The surface that this nanobody covered was a largely helical face of Cas2, a bacterial CRISPR-associated endoribonuclease. It offered aromatic and aliphatic side chains, interspersed with small and charged residues and exposed stretches of backbone.

Target sequence: MPMTVVVTRDVADRYRGFLASVMPEVAPGVYVSPEVSRAVRERIWTVLSDWWATMPGGSVVMSWRDGTSAGGLGLAMLGTPPVELADLDGVLVVRRKASTPPVL

Starting nanobody: EVQLVESGGGLVQPGGSLRLSCAASGVTFRPYIMGWFRQAPGKGREFVATHSTISSDGRTNYADSVKGRFTISRDNAGNSVYLQMNSLRAEDTAVYYCLFIAISEDDTRATYQYWGQGTQVTVSS

Predicted complex (target, then binder):
Amino acid sequence: MPMTVVVTRDVADRYRGFLASVMPEVAPGVYVSPEVSRAVRERIWTVLSDWWATMPGGSVVMSWRDGTSAGGLGLAMLGTPPVELADLDGVLVVRRKASTPPVL
Amino acid sequence: EVQLVESGGGLVQPGGSLRLSCAASGVTFRPYIMGWFRQAPGKGREFVATHSTISSDGRTNYADSVKGRFTISRDNAGNSVYLQMNSLRAEDTAVYYCLFIAISEDDTRATYQYWGQGTQVTVSS
Repeated sequence: MPMTVVVTRDVADRYRGFLASVMPEVAPGVYVSPEVSRAVRERIWTVLSDWWATMPGGSVVMSWRDGTSAGGLGLAMLGTPPVELADLDGVLVVRRKASTPPVL
Repeated sequence: EVQLVESGGGLVQPGGSLRLSCAASGVTFRPYIMGWFRQAPGKGREFVATHSTISSDGRTNYADSVKGRFTISRDNAGNSVYLQMNSLRAEDTAVYYCLFIAISEDDTRATYQYWGQGTQVTVSS
């Protein structure tokens, strides 16, 4: 099965408790598993999205290997600010968020 | 039509024990997740413990505040989950909710997340 990674930041406790139940928490807020099927991954994302509708806050990023996408990356995100991801020689890197000053 | 029925709440003195039960009916699918959350007055619903059968051996996880004191378990023959609560403290006072998430590759269904009605646990002298 393809590897699935979820990274959370500053989310309500219920998100981390749920994710820890379905994926190993390898660091605070970081969940990784090779045992999540496509159907289960989609259900996980649906739960997170439904909770987000009533309890937003922080950010959640889910990524997986997607053989049908250019670059092989499946990606889903909740929260702000969105970042751009780039593939640099097989390493995912974060493109500097558009330094739009948060002074507004 | 999945229904969750919680039981086992009540009043207990500090240091005491309670066992909560959650029975799910109408469940025919695997894999699934069952767990316990709690809500104290004026607070949001807090994670307590989960048990998942998505992994081959099952997986349990606990909130840091209850590790070593609470144990989640399930009935081998059915869709019941339990929470054994030992060494109870005043801060464990809350309404405890059972959560069940149904995941089925055959079922393209609308409802996949179910909560029980809650059972009150009060830890007080």

Residues are numbered sequentially along each chain, with no antibody numbering scheme. At the outset, the binder's CDR1 and CDR2 lay against the target's F18, S21 and V22, while CDR3 reached from F18 across the helical stretch between V40 and D50. The binder's framework residue F37 met the target's R14 and W51.

All structures and binding effects described here were computed, and none was measured in a laboratory. Each step changed the incumbent, meaning the best design up to that point, and was judged against it.

## Step 1: Position 109

We began in the binder's CDR3 with R109->K, replacing an arginine that only grazed the target's R43. Predicted binding was improved, and this variant became the incumbent.

The lysine had no lasting target contact, but hydrogen bonds appeared elsewhere: from the binder's T50 and N61 to the target backbone at G17 and A20, respectively, and from the binder's A102 backbone to the target's R43. The benefit was probably indirect, perhaps letting the nanobody settle differently.

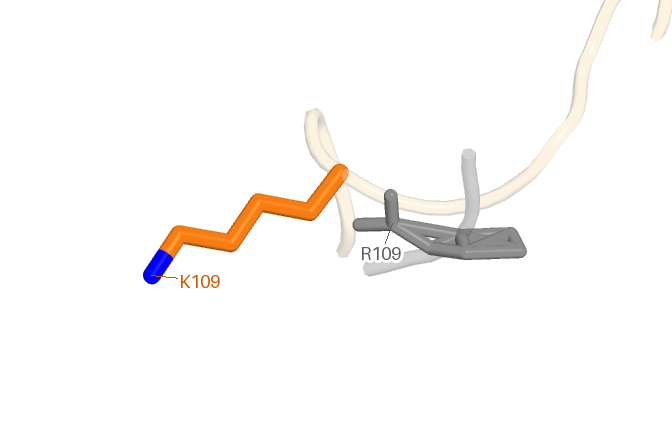
R109->K, with the old side chain in gray and the new in orange; target residues, blue in these close-ups, are too distant to appear here. Each close-up shows one of several predicted models, with close polar atoms joined by dashes; the text follows the consensus of the predictions, so the two can differ.

## Step 2: Positions 105 and 108

Two CDR3 changes came together, E105->P and T108->S. The glutamate had rested against the target's A39, while the threonine had no regular partner. Predicted binding was essentially unchanged, and neither change was kept.

Proline only brushed A39, and serine stayed clear of the target. The contact with A39 seemed to matter little, although opposing effects could have cancelled.

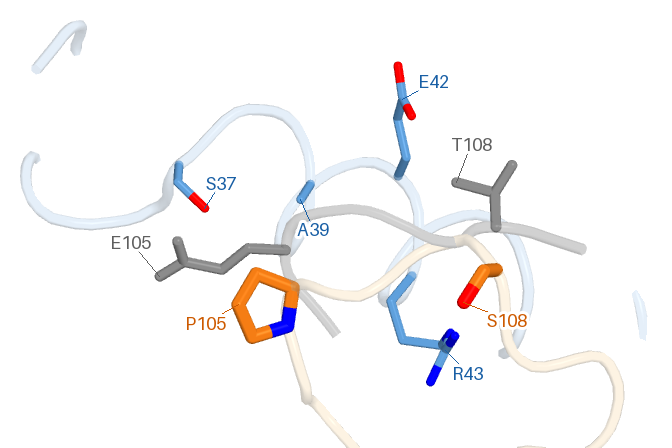
E105->P and T108->S, with the target's S37, A39, E42 and R43.

## Step 3: Positions 54 and 112

Next came I54->N in CDR2 with Y112->F in CDR3. The isoleucine had touched the target's V22. The tyrosine had lain against the target's R43, T46 and V47 and hydrogen-bonded to D50. The pair came out far behind in the prediction and was discarded.

The variant could not be placed reliably on the target. Asparagine made a hydrophobic contact site polar, and phenylalanine lacked the hydroxyl for bonding to D50. Either or both could have been responsible.

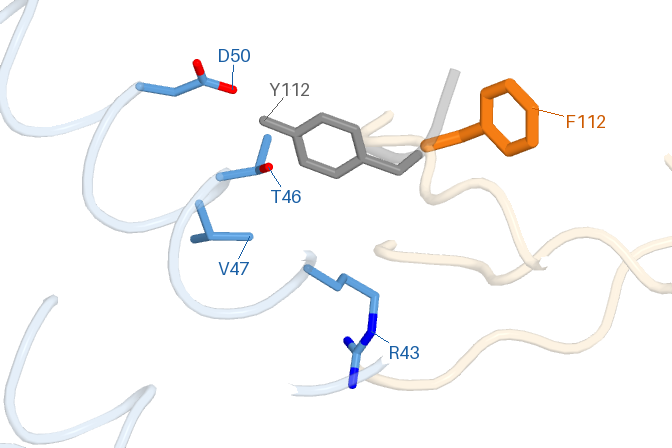
Y112->F, with the target's R43, T46, V47 and D50.

## Step 4: Positions 50 and 52

This step combined T50->V and S52->T in CDR2. The binder's T50 had hydrogen-bonded to the target's G17 backbone and to S21. Its S52 had nestled against S21 and bonded to that residue's backbone. The result was a large predicted loss, so the incumbent stayed.

No dependable binding geometry emerged. Valine removed a hydroxyl at position 50, and threonine added a methyl at position 52. Both could plausibly have disturbed these close hydrogen bonds, but their effects could not be separated.

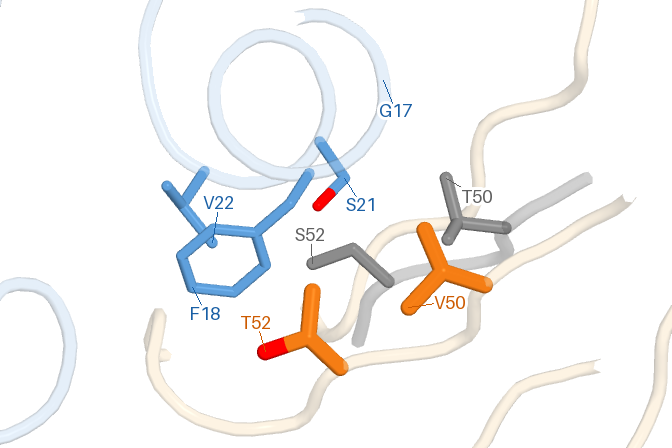
T50->V and S52->T, with the target's G17, F18, S21 and V22.

## Step 5: Position 52

Here S52->N was made alone, replacing the serine that touched the target's S21 and bonded to its backbone. The change was predicted to weaken binding and was dropped.

The arrangement of the complex became uncertain. Asparagine can also form hydrogen bonds, but its longer amide may not have fitted where a short hydroxyl had.

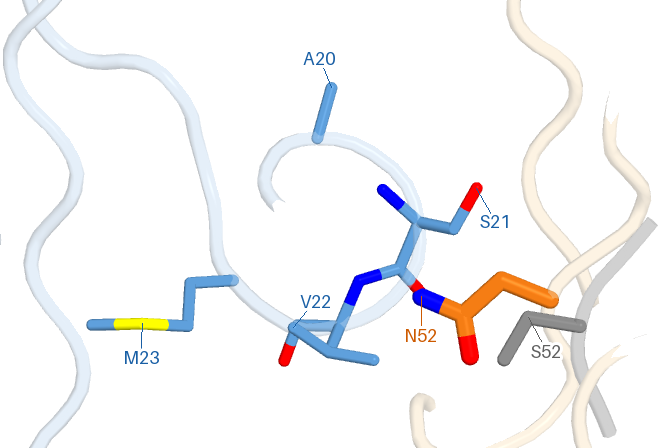
S52->N, laid onto the earlier design's pose, with the target's A20, S21, V22 and M23.

## Step 6: Positions 103 and 108

Back in CDR3, I103->L was paired with T108->S. The isoleucine had leaned on the target's V40 and R43, and the threonine had no persistent contact. This variant came out ahead in the prediction and took over as incumbent, carrying both changes forward.

Leucine met the target's F18 and V22 instead, while serine still found no partner. The binder's N61 lost its hydrogen bond to the target's A20 backbone. Leucine branches farther from the backbone than isoleucine, which may have suited this hydrophobic patch, though neither change was tested alone.

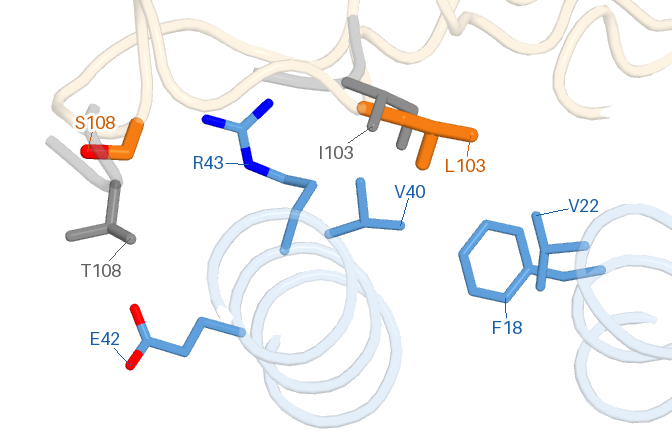
I103->L and T108->S, with the target's F18, V22, V40, E42 and R43.

## Step 7: Position 103

With L103->F, an aromatic ring replaced the leucine touching the target's F18 and V22. Predicted binding was reduced, and leucine stayed.

Phenylalanine kept F18, gave up V22 and reached V40, R43 and I44. Meanwhile, the binder's T50 lost its bond to the target's G17 backbone, and its R59 and N61 lost contact with the target's A20 and G17, respectively. The rigid ring may have made room for itself at the expense of these other contacts.

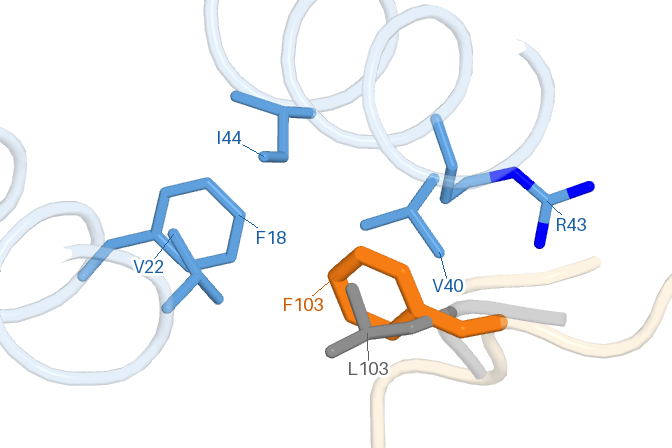
L103->F, with the target's F18, V22, V40, R43 and I44.

## Step 8: Position 33

In CDR1, I33->V shortened a side chain that sat against the target's F18 and V22. This brought a predicted gain, and the variant became the incumbent.

Valine retained only the contact with F18, so added contact did not explain the result. Perhaps a smaller hydrophobic group fitted more comfortably beside the binder's L103, which addressed the same patch.

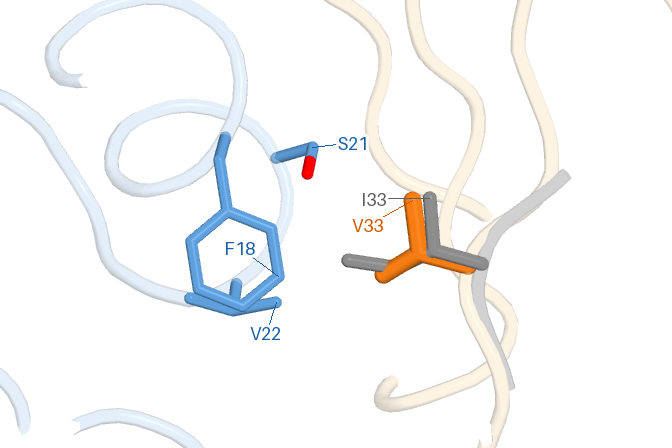
I33->V, with the target's F18, S21 and V22.

## Step 9: Position 59

The CDR2 change R59->M replaced an arginine lying along the target's S21 and P24. It was predicted to be tolerated, with no clear advantage, and was not adopted.

Methionine kept those contacts and added the target's V22 and M23. A long, flexible side chain apparently served here with or without a positive charge.

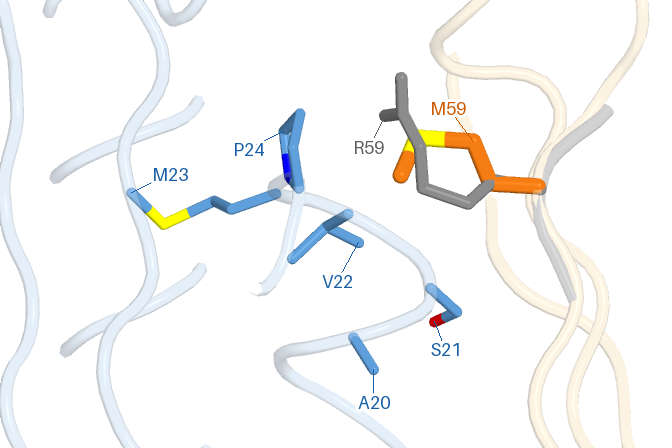
R59->M, with the target's A20, S21, V22, M23 and P24.

## Step 10: Position 52

S52->N returned, now in a binder carrying V33, L103 and S108. The serine still touched the target's S21 and bonded to its backbone. This time the predicted loss was large, and the change was rejected.

Again the nanobody had no well-defined placement. Seeing this in two backgrounds supported the idea that the site needed serine's short reach.

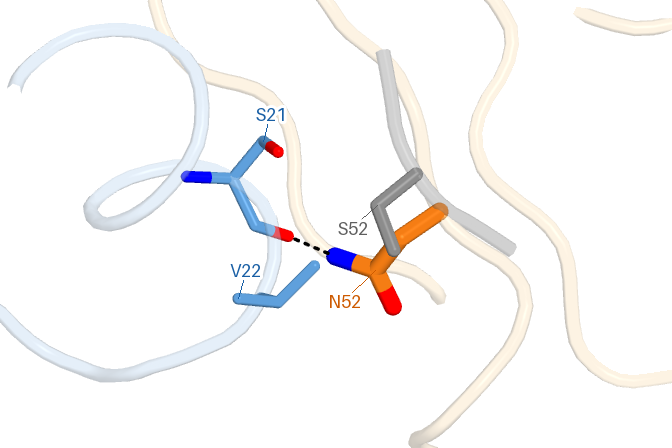
S52->N, with the target's S21 and V22.

## Step 11: Position 52

S52->Y exchanged the same serine, bonded to the target's S21 backbone, for an aromatic residue. It was predicted to be severely damaging, and serine remained.

The modelled complex was too uncertain to assign contacts. Tyrosine has a hydroxyl too, but holds it beyond a bulky ring, probably too far out to reproduce serine's bond.

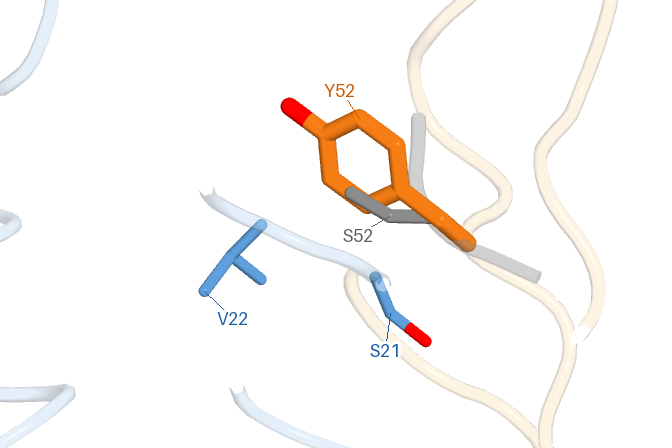
S52->Y, with the target's S21 and V22.

## Step 12: Position 103

L103->D introduced a negative charge in place of the binder's leucine, whose contact in this incumbent was with the target's F18. The variant fell far behind in the prediction and was set aside.

No trustworthy pose was found. The target's R43 was nearby as a possible partner, but the cost of burying a carboxylate beside F18 probably outweighed any attraction.

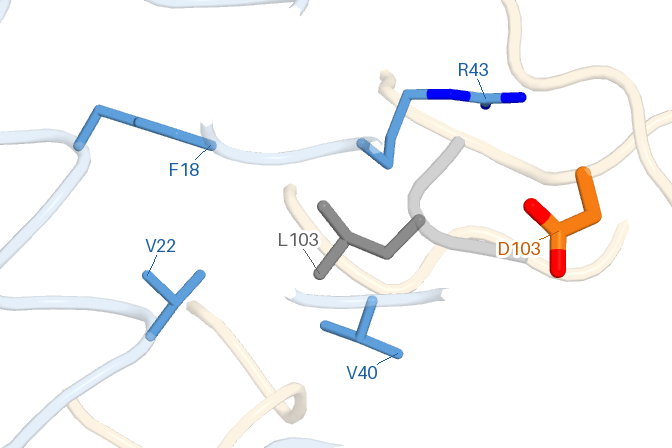
L103->D, laid onto the earlier design's pose, with the target's F18, V22, V40 and R43.

## Step 13: Position 33

V33->N put a polar residue of similar size in place of the valine touching the target's F18. Predicted binding was sharply reduced, so valine was retained.

The binder's position became unclear. Since both isoleucine and valine had supported a defined complex, the likely problem was an amide shedding water to face a hydrophobic surface.

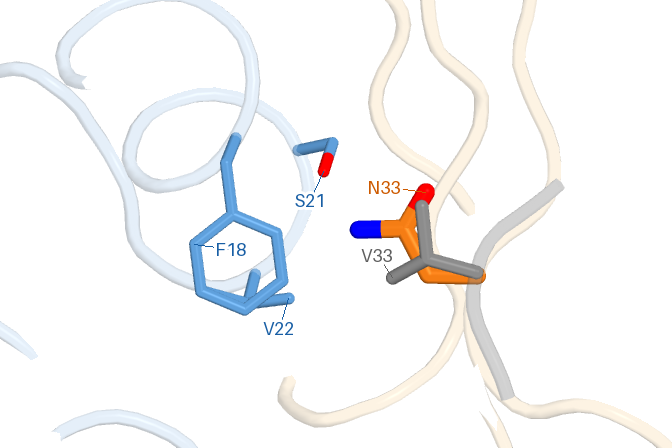
V33->N, laid onto the earlier design's pose, with the target's F18, S21 and V22.

## Step 14: Position 101

In CDR3, I101->W enlarged a residue that contacted the target's F18, V47 and W51. The change was predicted to weaken binding greatly and was not carried forward.

Tryptophan kept F18 and W51 but lost V47. The binder's P31 and Y112 gained packing against the target's V40 and D50, respectively, while its R45 backbone lost a hydrogen bond to the target's R14. The indole was probably too large for this site and shifted the interface.

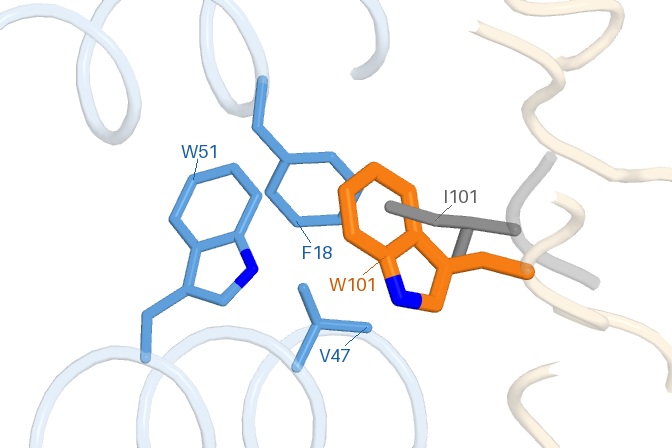
I101->W, with the target's F18, V47 and W51.

## Step 15: Position 103

L103->E replaced the leucine beside the target's F18 with an acid longer than aspartate. A large predicted loss followed, and the incumbent held.

As with aspartate, the docking was unresolved. Extra reach did not help, suggesting that the charge itself was unsuited to this site.

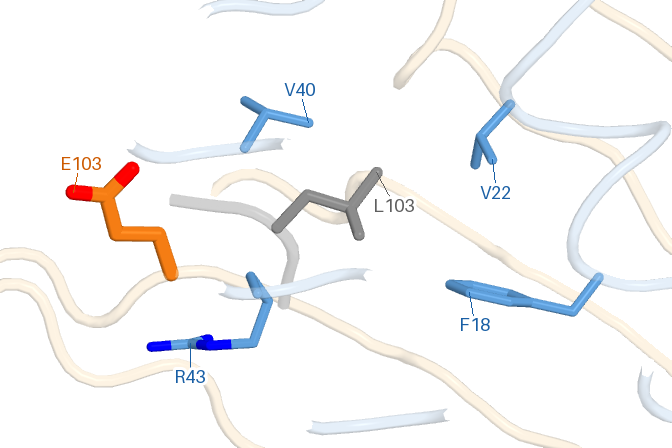
L103->E, laid onto the earlier design's pose, with the target's F18, V22, V40 and R43.

## Step 16: Position 103

L103->M offered the target's F18 an unbranched hydrophobic side chain in place of leucine. The prediction showed no appreciable difference in binding, and leucine was kept.

Methionine preserved the F18 contact and extended to the target's R43 and I44. Its flexibility may have let it fit where phenylalanine's ring had been disruptive.

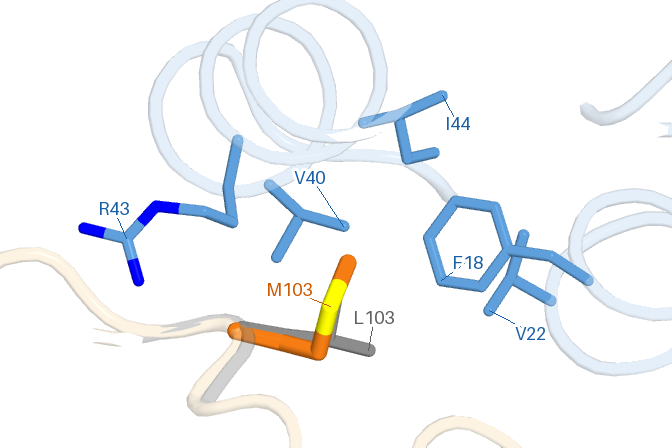
L103->M, with the target's F18, V22, V40, R43 and I44.

## Step 17: Position 113

The CDR3 change Q113->S shortened a glutamine that hydrogen-bonded to the target's W51. Predicted binding stayed about level, and the incumbent was left as it was.

Serine had no consistent contact with the target. The glutamine's bond evidently contributed little, perhaps because water could take its place.

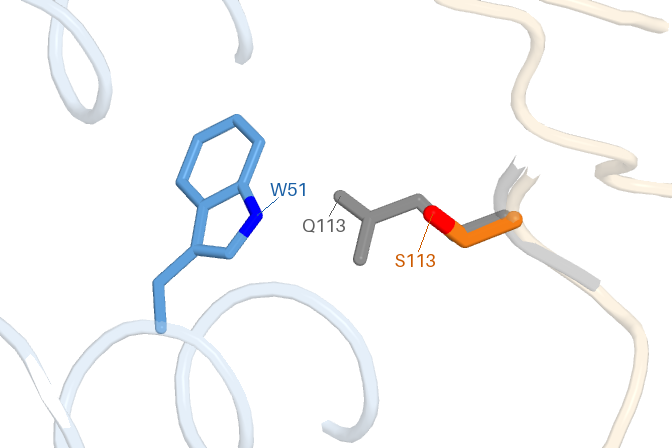
Q113->S, with the target's W51.

## Step 18: Position 103

L103->V replaced the leucine touching the target's F18 with a shorter hydrophobic residue. It came out behind in the prediction and was not retained.

Valine touched the target's V40 and missed F18, much as the original isoleucine had. Both branch next to the backbone, which may have directed them away from F18.

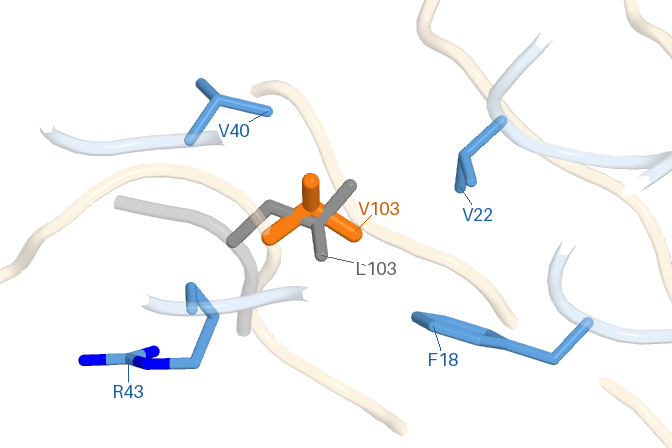
L103->V, with the target's F18, V22, V40 and R43.

## What the target asked of a binder

The best design was the one from step 8, carrying I33->V, I103->L, T108->S and R109->K. It came out far ahead of the starting nanobody in the prediction, with moderate confidence in its modelled interface.

Final sequence: EVQLVESGGGLVQPGGSLRLSCAASGVTFRPYVMGWFRQAPGKGREFVATHSTISSDGRTNYADSVKGRFTISRDNAGNSVYLQMNSLRAEDTAVYYCLFIALSEDDSKATYQYWGQGTQVTVSS

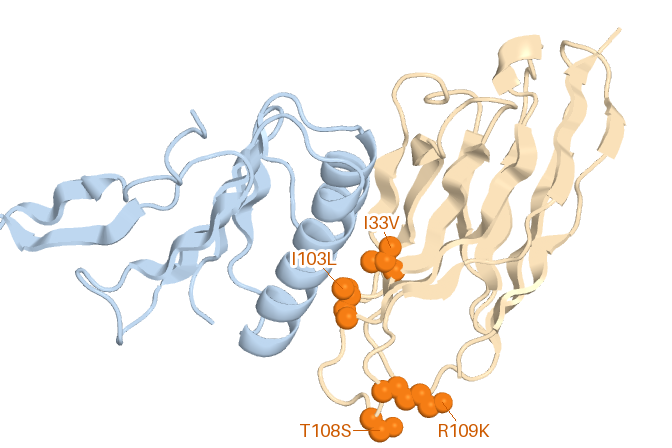
The final complex, with the target in pale blue, the binder in pale orange and the side chains that differ from the start as orange spheres.

The predictions favored well-fitted aliphatic side chains around the target's F18: valine at binder position 33, isoleucine over tryptophan at 101, and leucine or methionine at 103. They disfavored an amide at 33 and acids, phenylalanine or valine at 103.

Against the target's S21 backbone, they favored the small serine at binder position 52 over asparagine or tyrosine. The binder's T50, bonded to the target's G17 backbone, I54, against V22, and Y112, spanning R43 to D50, also looked worth preserving, although each was changed only as part of a pair. The framework's F37, R45, F47 and N61 contacted the target around R14 and G17 but were never varied.

Binder positions 59, 105, 108 and 113 appeared more permissive, and lysine was preferred to arginine at 109 despite having no steady contact. Overall, the predictions favored a snug hydrophobic fit at F18 and short hydroxyl side chains along the neighboring target backbone, without extra bulk or buried charge.